# Reading a minibinder interface, one substitution at a time

The target is a DUF861 domain-containing protein from Gammaproteobacteria: MRKAIVAALVFGVTFACSAAEHPVLMRGALLNGEIFADPRAESLDETSASGTVGARDLVVHESDDGCLQTGVYETGRNRYQVDEPYEHDEFMYFLQGGVTLSSGDGTVIEAVAGDGVLVPKGWTGTWDSAGYRKLYVIYDCPD

The starting design is an 80-residue helical minibinder: PPKSLEEIAVETAAIIAELKAAVKAGEPGPRQKARDATAEVERIHDQYEADHGASELGKQLREYNEAQLRNVSFRIQSLR

Structure prediction before any mutation:
């Protein structure tokens, strides 16, 4: 038992559970924030130009190849200048609150609850939010 | 002296765990920290392969570590 646990920890990938996975449900009634009662949920601090706020993140799925992550994220007031190109594609669906996204070409997008937004890999600009809760899907696959 | 596969698995896991903790704590410069951690993990694997040659278990550990680092990077971008 202990030796198998240590070996699994050391060689994690080689001893990954082979159980076939099933579809994962993020039940809509829990997306008011109750879904964060899941013990996998993490509390963290988010620091931006607007200061530091508490945030909650529940990663619901991470693909074995590391290309795909999905979950639920909630935070307060935040503002970022995104000077380094965004390193992955991110789809977001806003459950509560929203964001204003400003791009260098003058495009401004204002998303609110009920809206979906895709931030493409390579994007730079300004992210400005009074706070939100979102579903997210992040994609980046190595060549 | 050349490190064993078990030794590099422990070392690389510790590097990734430290990065995850820094990102969770909101430490400044999370993208640079992730790049630094990725480079160090890569160096450890390159050295192991130089010392021992390619092996199936070594490749699997490398792929596992690469996936873990990508997942941490996703948290950086979605959070900051």

The site lies across the target's strands and neighboring loops. It mixes acidic residues, including Glu42, Asp57, Glu62 and Glu84, with rings such as Tyr73, His88 and Trp127. The starting design has no reliable placement on this surface. Every structure and outcome here is a computer prediction, with nothing measured at the bench.

## 1. What does A13S do in the first helix?

The mutant ranks about level with the starting design. Serine adds a hydroxyl to the binder's small Ala13, but neither version settles into a convincing pose, so there are no contacts to compare. Alanine stays.

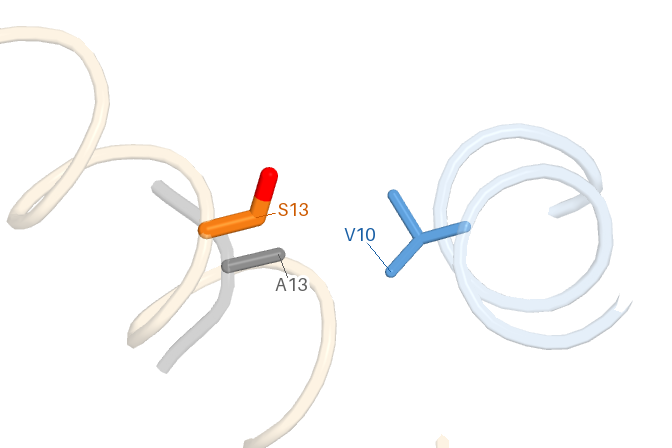
A13S near target Val10, with the old side chain in gray, the new one in orange and target residues in blue. Throughout, dashed lines are the polar contacts of just the one model drawn; the discussion ignores those that don't recur across predictions.

## 2. What happens with L79R, near the binder's C-terminus?

The predicted gain is large, and this mutant becomes the running best. With leucine in this loop position, the binder had no dependable pose. Arg79 forms salt bridges with the target's Glu42 and Asp57 and rests against its Leu44 and Tyr73. A long chain with a positive tip seems well matched to a patch that is both greasy and acidic.

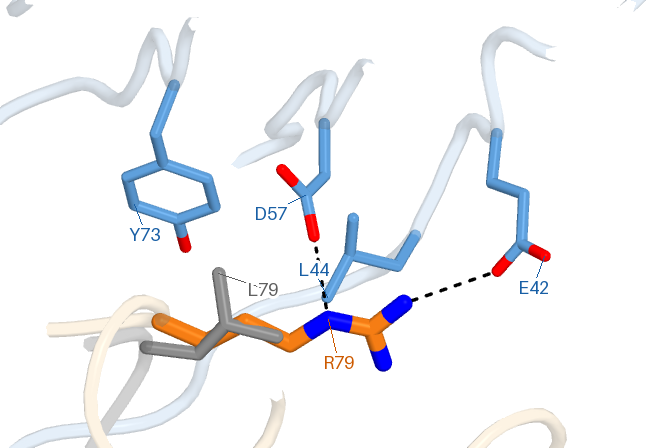
L79R with target Glu42, Leu44, Asp57 and Tyr73.

## 3. How do A13S and L57E fare together?

The modelled interface improves, and both substitutions carry forward. Neither position, in the binder's first and third helices respectively, holds a steady target contact before or after, so contacts do not explain the gain. A13S was tried alone only in a design without a pose, which leaves the credit unassigned.

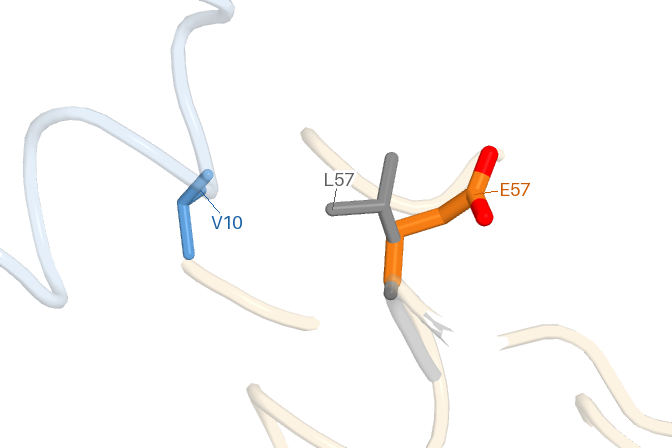
L57E, with target Val10 drawn.

## 4. What comes of A67W in the third helix?

Predicted binding hardly moves, and the running best keeps alanine. Binder Ala67 only grazes the target's Asp64, Asp65 and Gly66, whereas tryptophan lies against Glu62 and hydrogen-bonds to the Ser63 backbone. Other contacts shuffle, with binder Arg70 trading the target's Asp65 and Gly66 for Asp140. The gains and losses may simply cancel.

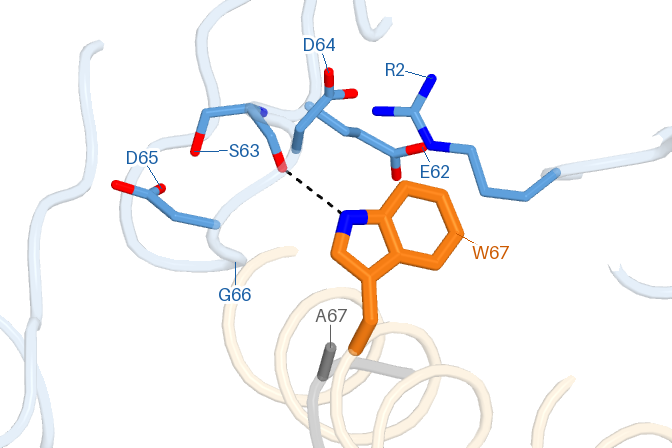
A67W with target Arg2 and the stretch from Glu62 to Gly66.

## 5. What does R79L do to the current design?

The mutant ranks far worse and is dropped. Leucine cannot make the binder's salt bridges to target Glu42 and Asp57, and the pose becomes uncertain again. Even with Ser13 and Glu57 present, the binder appears to depend on Arg79 for its placement.

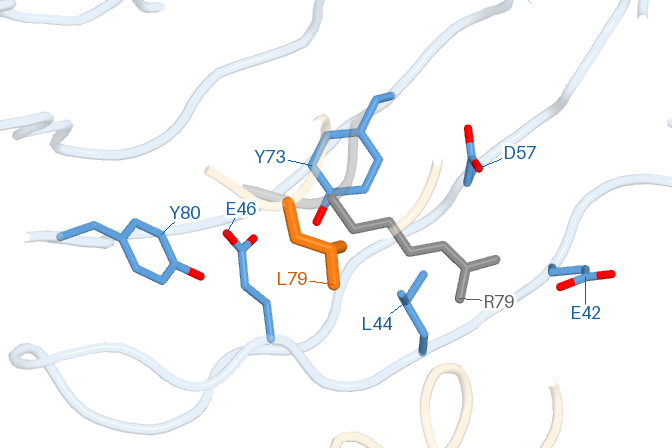
R79L with target Glu42, Leu44, Glu46, Asp57, Tyr73 and Tyr80.

## 6. How does Q60M play out?

The substitution is predicted to be tolerated, without displacing the running best. Gln60, in the binder's third helix, just brushes target Leu9, and the more hydrophobic methionine finds no lasting partner. Binder Arg75 loses a backbone hydrogen bond to target Gln69 at no evident cost.

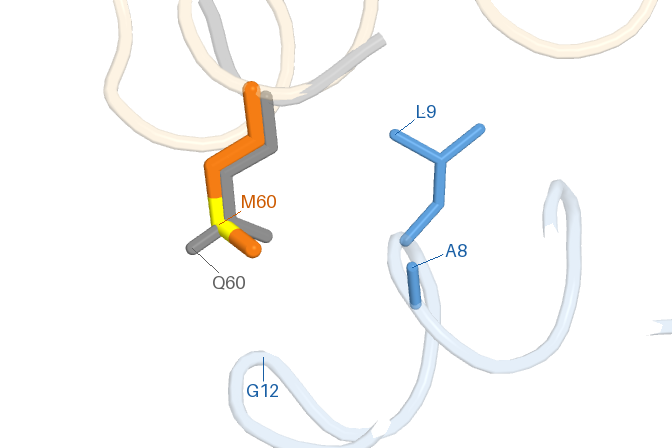
Q60M with target Ala8, Leu9 and Gly12.

## 7. What about R80Y, at the binder's last residue?

This is a predicted loss, so arginine stays. Binder Arg80 lies against the target's Tyr80, Val82 and Trp127, hydrogen-bonds to Tyr86, and makes backbone hydrogen bonds to Asn78 and Tyr132. Tyrosine keeps the packing but exchanges those bonds for a backbone bond to Lys134. Next door, binder Arg79 loses both salt bridges, suggesting that the ring fits at its neighbor's expense.

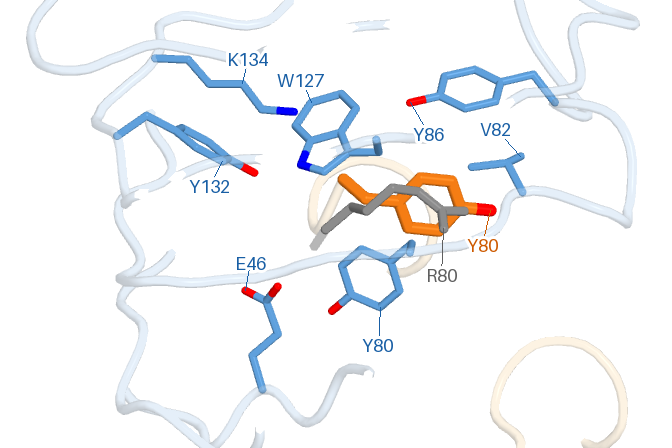
R80Y with target residues including Tyr80, Val82, Tyr86 and Trp127.

## 8. Where does N71L lead?

It is predicted to boost binding and becomes the running best. Like the asparagine, Leu71 in the binder's third helix touches target Glu62 and makes a backbone hydrogen bond to Gln69. It also reaches Gly66, where binder Arg70 gives up its packing. Leucine may cover this spot better without burying a polar amide, and it generally favors helices more than asparagine does.

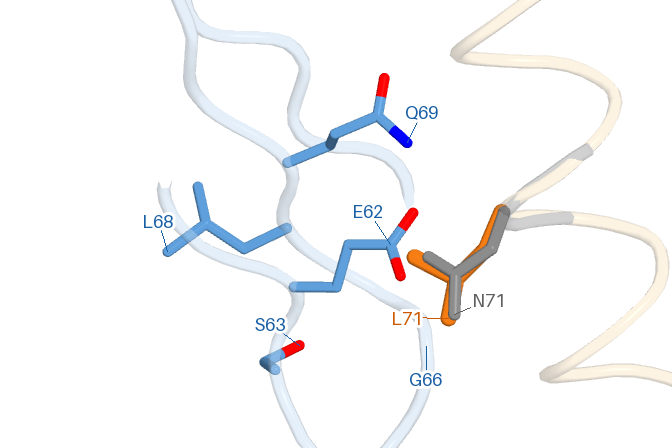
N71L with target Glu62, Ser63, Gly66, Leu68 and Gln69.

## 9. How does the second helix respond to R31K?

The ranking is essentially unchanged, and arginine is retained. Binder Arg31 forms salt bridges with target Glu84 and Glu87 and hydrogen-bonds to the backbone of Glu84 and Pro85. Lysine keeps only the Glu84 salt bridge, so the rest of that network seems dispensable.

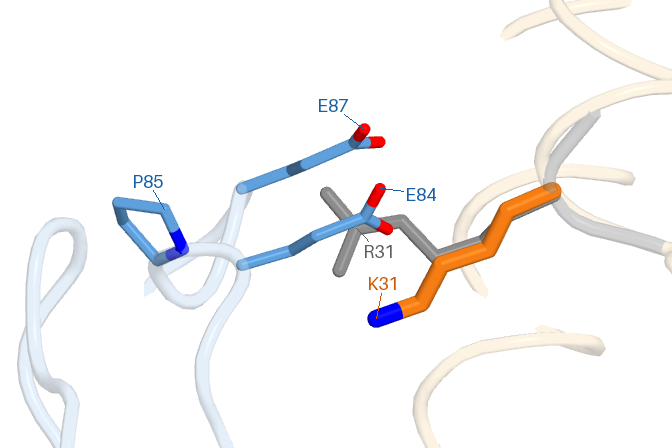
R31K with target Glu84, Pro85 and Glu87.

## 10. What is the effect of R79W?

The modelled interface deteriorates, and the mutant is set aside. Tryptophan preserves the binder's contacts with target Leu44, Asp57 and Tyr73 and donates a hydrogen bond to Asp57, but both salt bridges vanish. Reach and a hydrogen-bond donor may explain why it holds a pose where leucine did not, while charge likely gives arginine its edge.

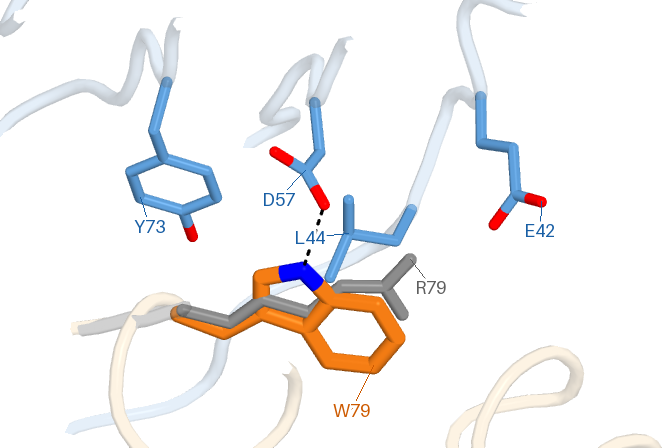
R79W with target Glu42, Leu44, Asp57 and Tyr73.

## 11. What follows from F74L?

The substitution is predicted to diminish binding, so phenylalanine remains. From the binder's third helix, Phe74 nestles among the target's Cys67, Leu68, Gln69, His88, Ile138 and Asp140. Leucine is also hydrophobic but no longer reaches Cys67 or Asp140. The broad ring probably fills this space more completely.

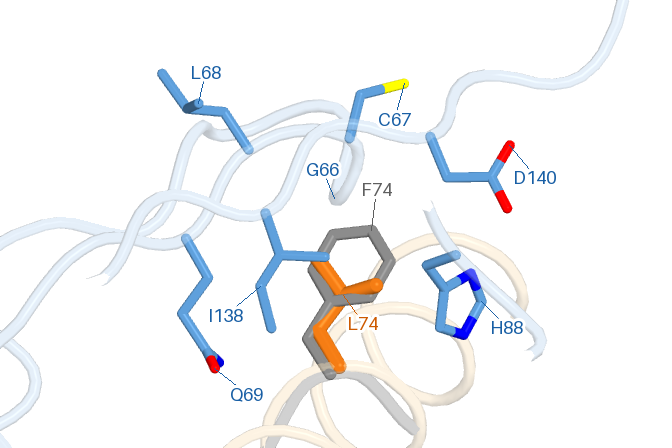
F74L with target Gly66 to Gln69, His88, Ile138 and Asp140.

## 12. Does Q77N make a difference?

It brings a large predicted loss and is not kept. Gln77, late in the binder's third helix, touches target Tyr86 and His88 and hydrogen-bonds to Glu90 and the backbone of Glu87 and His88. Asparagine retains only the packing against His88, and binder Arg31 also lets go of target Glu84. The same amide, one carbon shorter, apparently cannot reach its partners.

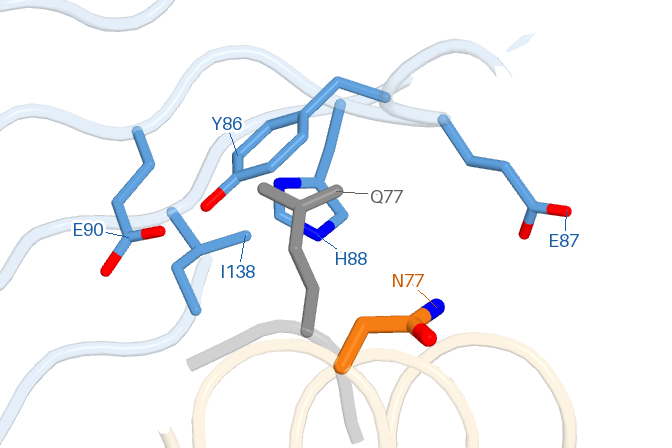
Q77N with target Tyr86, Glu87, His88, Glu90 and Ile138.

## 13. What do L5Q and R35G do as a pair?

Together they rank far worse, and neither is adopted. In the binder's first helix, Gln5 loses leucine's faint contact with target Val10. In the second, Gly35 removes a salt bridge to target Glu84, and binder Arg31 loses some of its hold nearby. Lost charge, or a helix loosened by glycine, could be responsible, but neither substitution was tested alone.

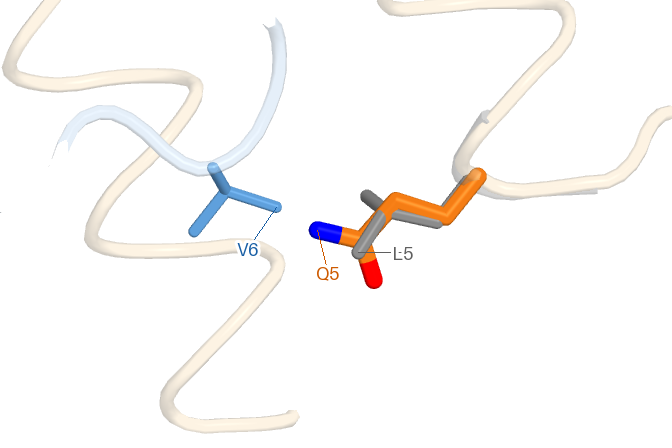
L5Q near target Val6, with the old binder overlaid on the new pose.

## 14. How does A67S compare?

The prediction stays about the same, and Ala67 stays too. Serine skims the target's Asp65 and Gly66 just as alanine does. With tryptophan also tolerated, this binder position looks undemanding.

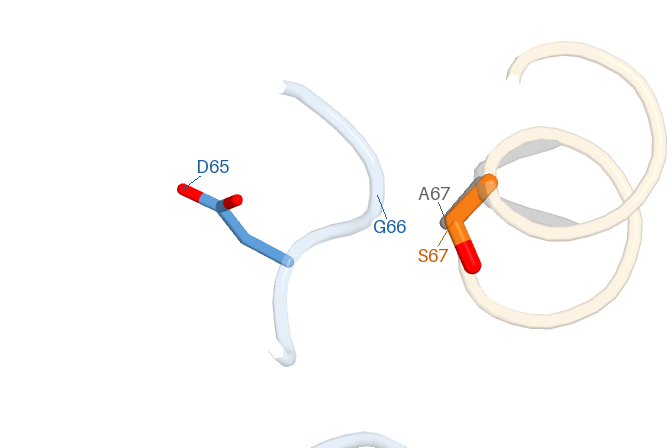
A67S with target Asp65 and Gly66.

## 15. What happens with Q60A?

The mutant ranks alongside the running best, which stands. Binder Gln60 now makes only a glancing contact with target Phe15, and alanine makes no steady one. As with methionine, little seems to depend on this side chain.

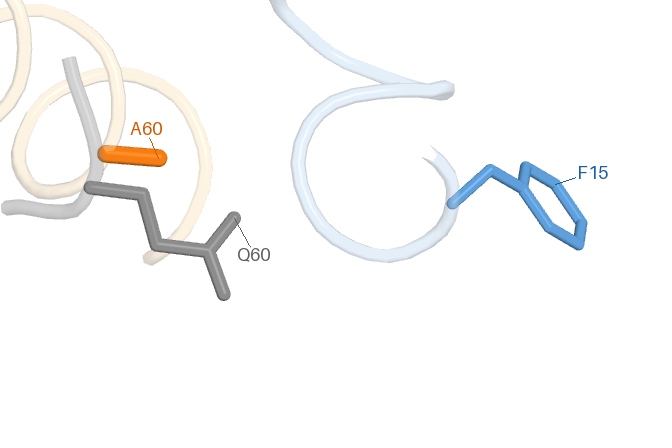
Q60A with target Phe15.

## 16. How does the first helix take K24N?

The substitution is predicted to be neutral and is not carried forward. Binder Lys24 leans on target Glu42, while asparagine hydrogen-bonds to it, so a charge seems unnecessary here. Binder Arg31 also loses its contacts with target Glu84, again suggesting that its network has slack.

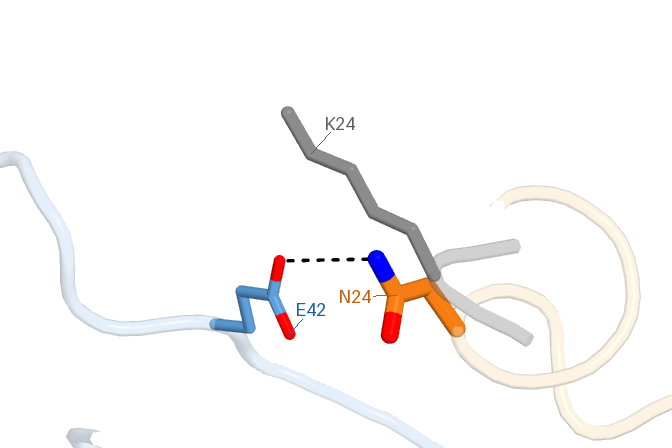
K24N with target Glu42.

## 17. What does S73K change?

Predicted binding is much as before, so serine is kept. Ser73, in the binder's third helix, hydrogen-bonds to target Glu87 and His88. Lysine only grazes them and forms no salt bridge, while binder Arg31 sheds some contacts. The contacts do not explain why these losses go unpunished.

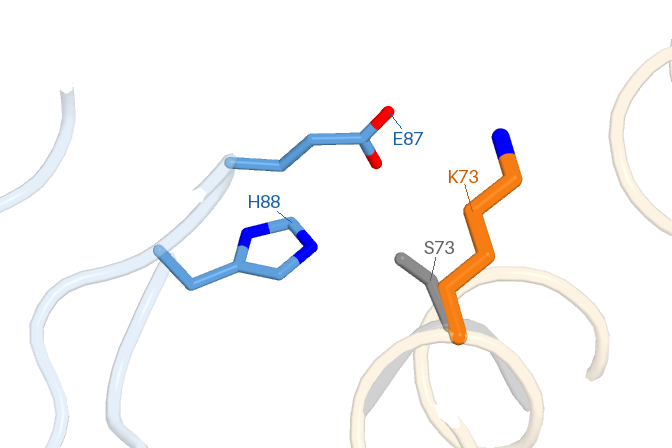
S73K with target Glu87 and His88.

## What does this target want from a binder?

The best design is the mutant from trial 8, carrying A13S, L57E, N71L and L79R. It ranks far better than the start and has a confidently predicted interface: PPKSLEEIAVETSAIIAELKAAVKAGEPGPRQKARDATAEVERIHDQYEADHGASEEGKQLREYNEAQLRLVSFRIQSRR

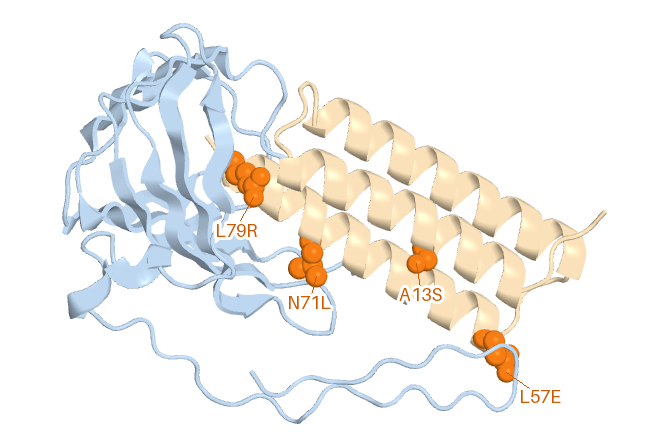
The final complex, with the target in pale blue, the binder in pale orange and side chains that differ from the start as orange spheres.

The predictions favor an interface carried by the end of the binder's third helix and its short tail. Position 79 wants arginine, bridging target Glu42 and Asp57. Position 77 wants glutamine's reach to the target's Glu87, His88 and Glu90. Position 74 prefers an aromatic ring beside target Leu68 and Ile138, position 71 prefers leucine to asparagine, and position 80 prefers arginine to tyrosine.

Binder Arg70 and Arg75 also make contacts but were never varied, and Leu5 and Arg35 are safest kept until tested separately. Positions 24, 31, 60, 67 and 73 tolerate the substitutions tried, although extra contacts or an added positive charge there bring no predicted gain. Above all, the predictions argue against removing the charge at 79, shortening the side chains at 74 or 77, and making changes that pull Arg79 from its acidic partners.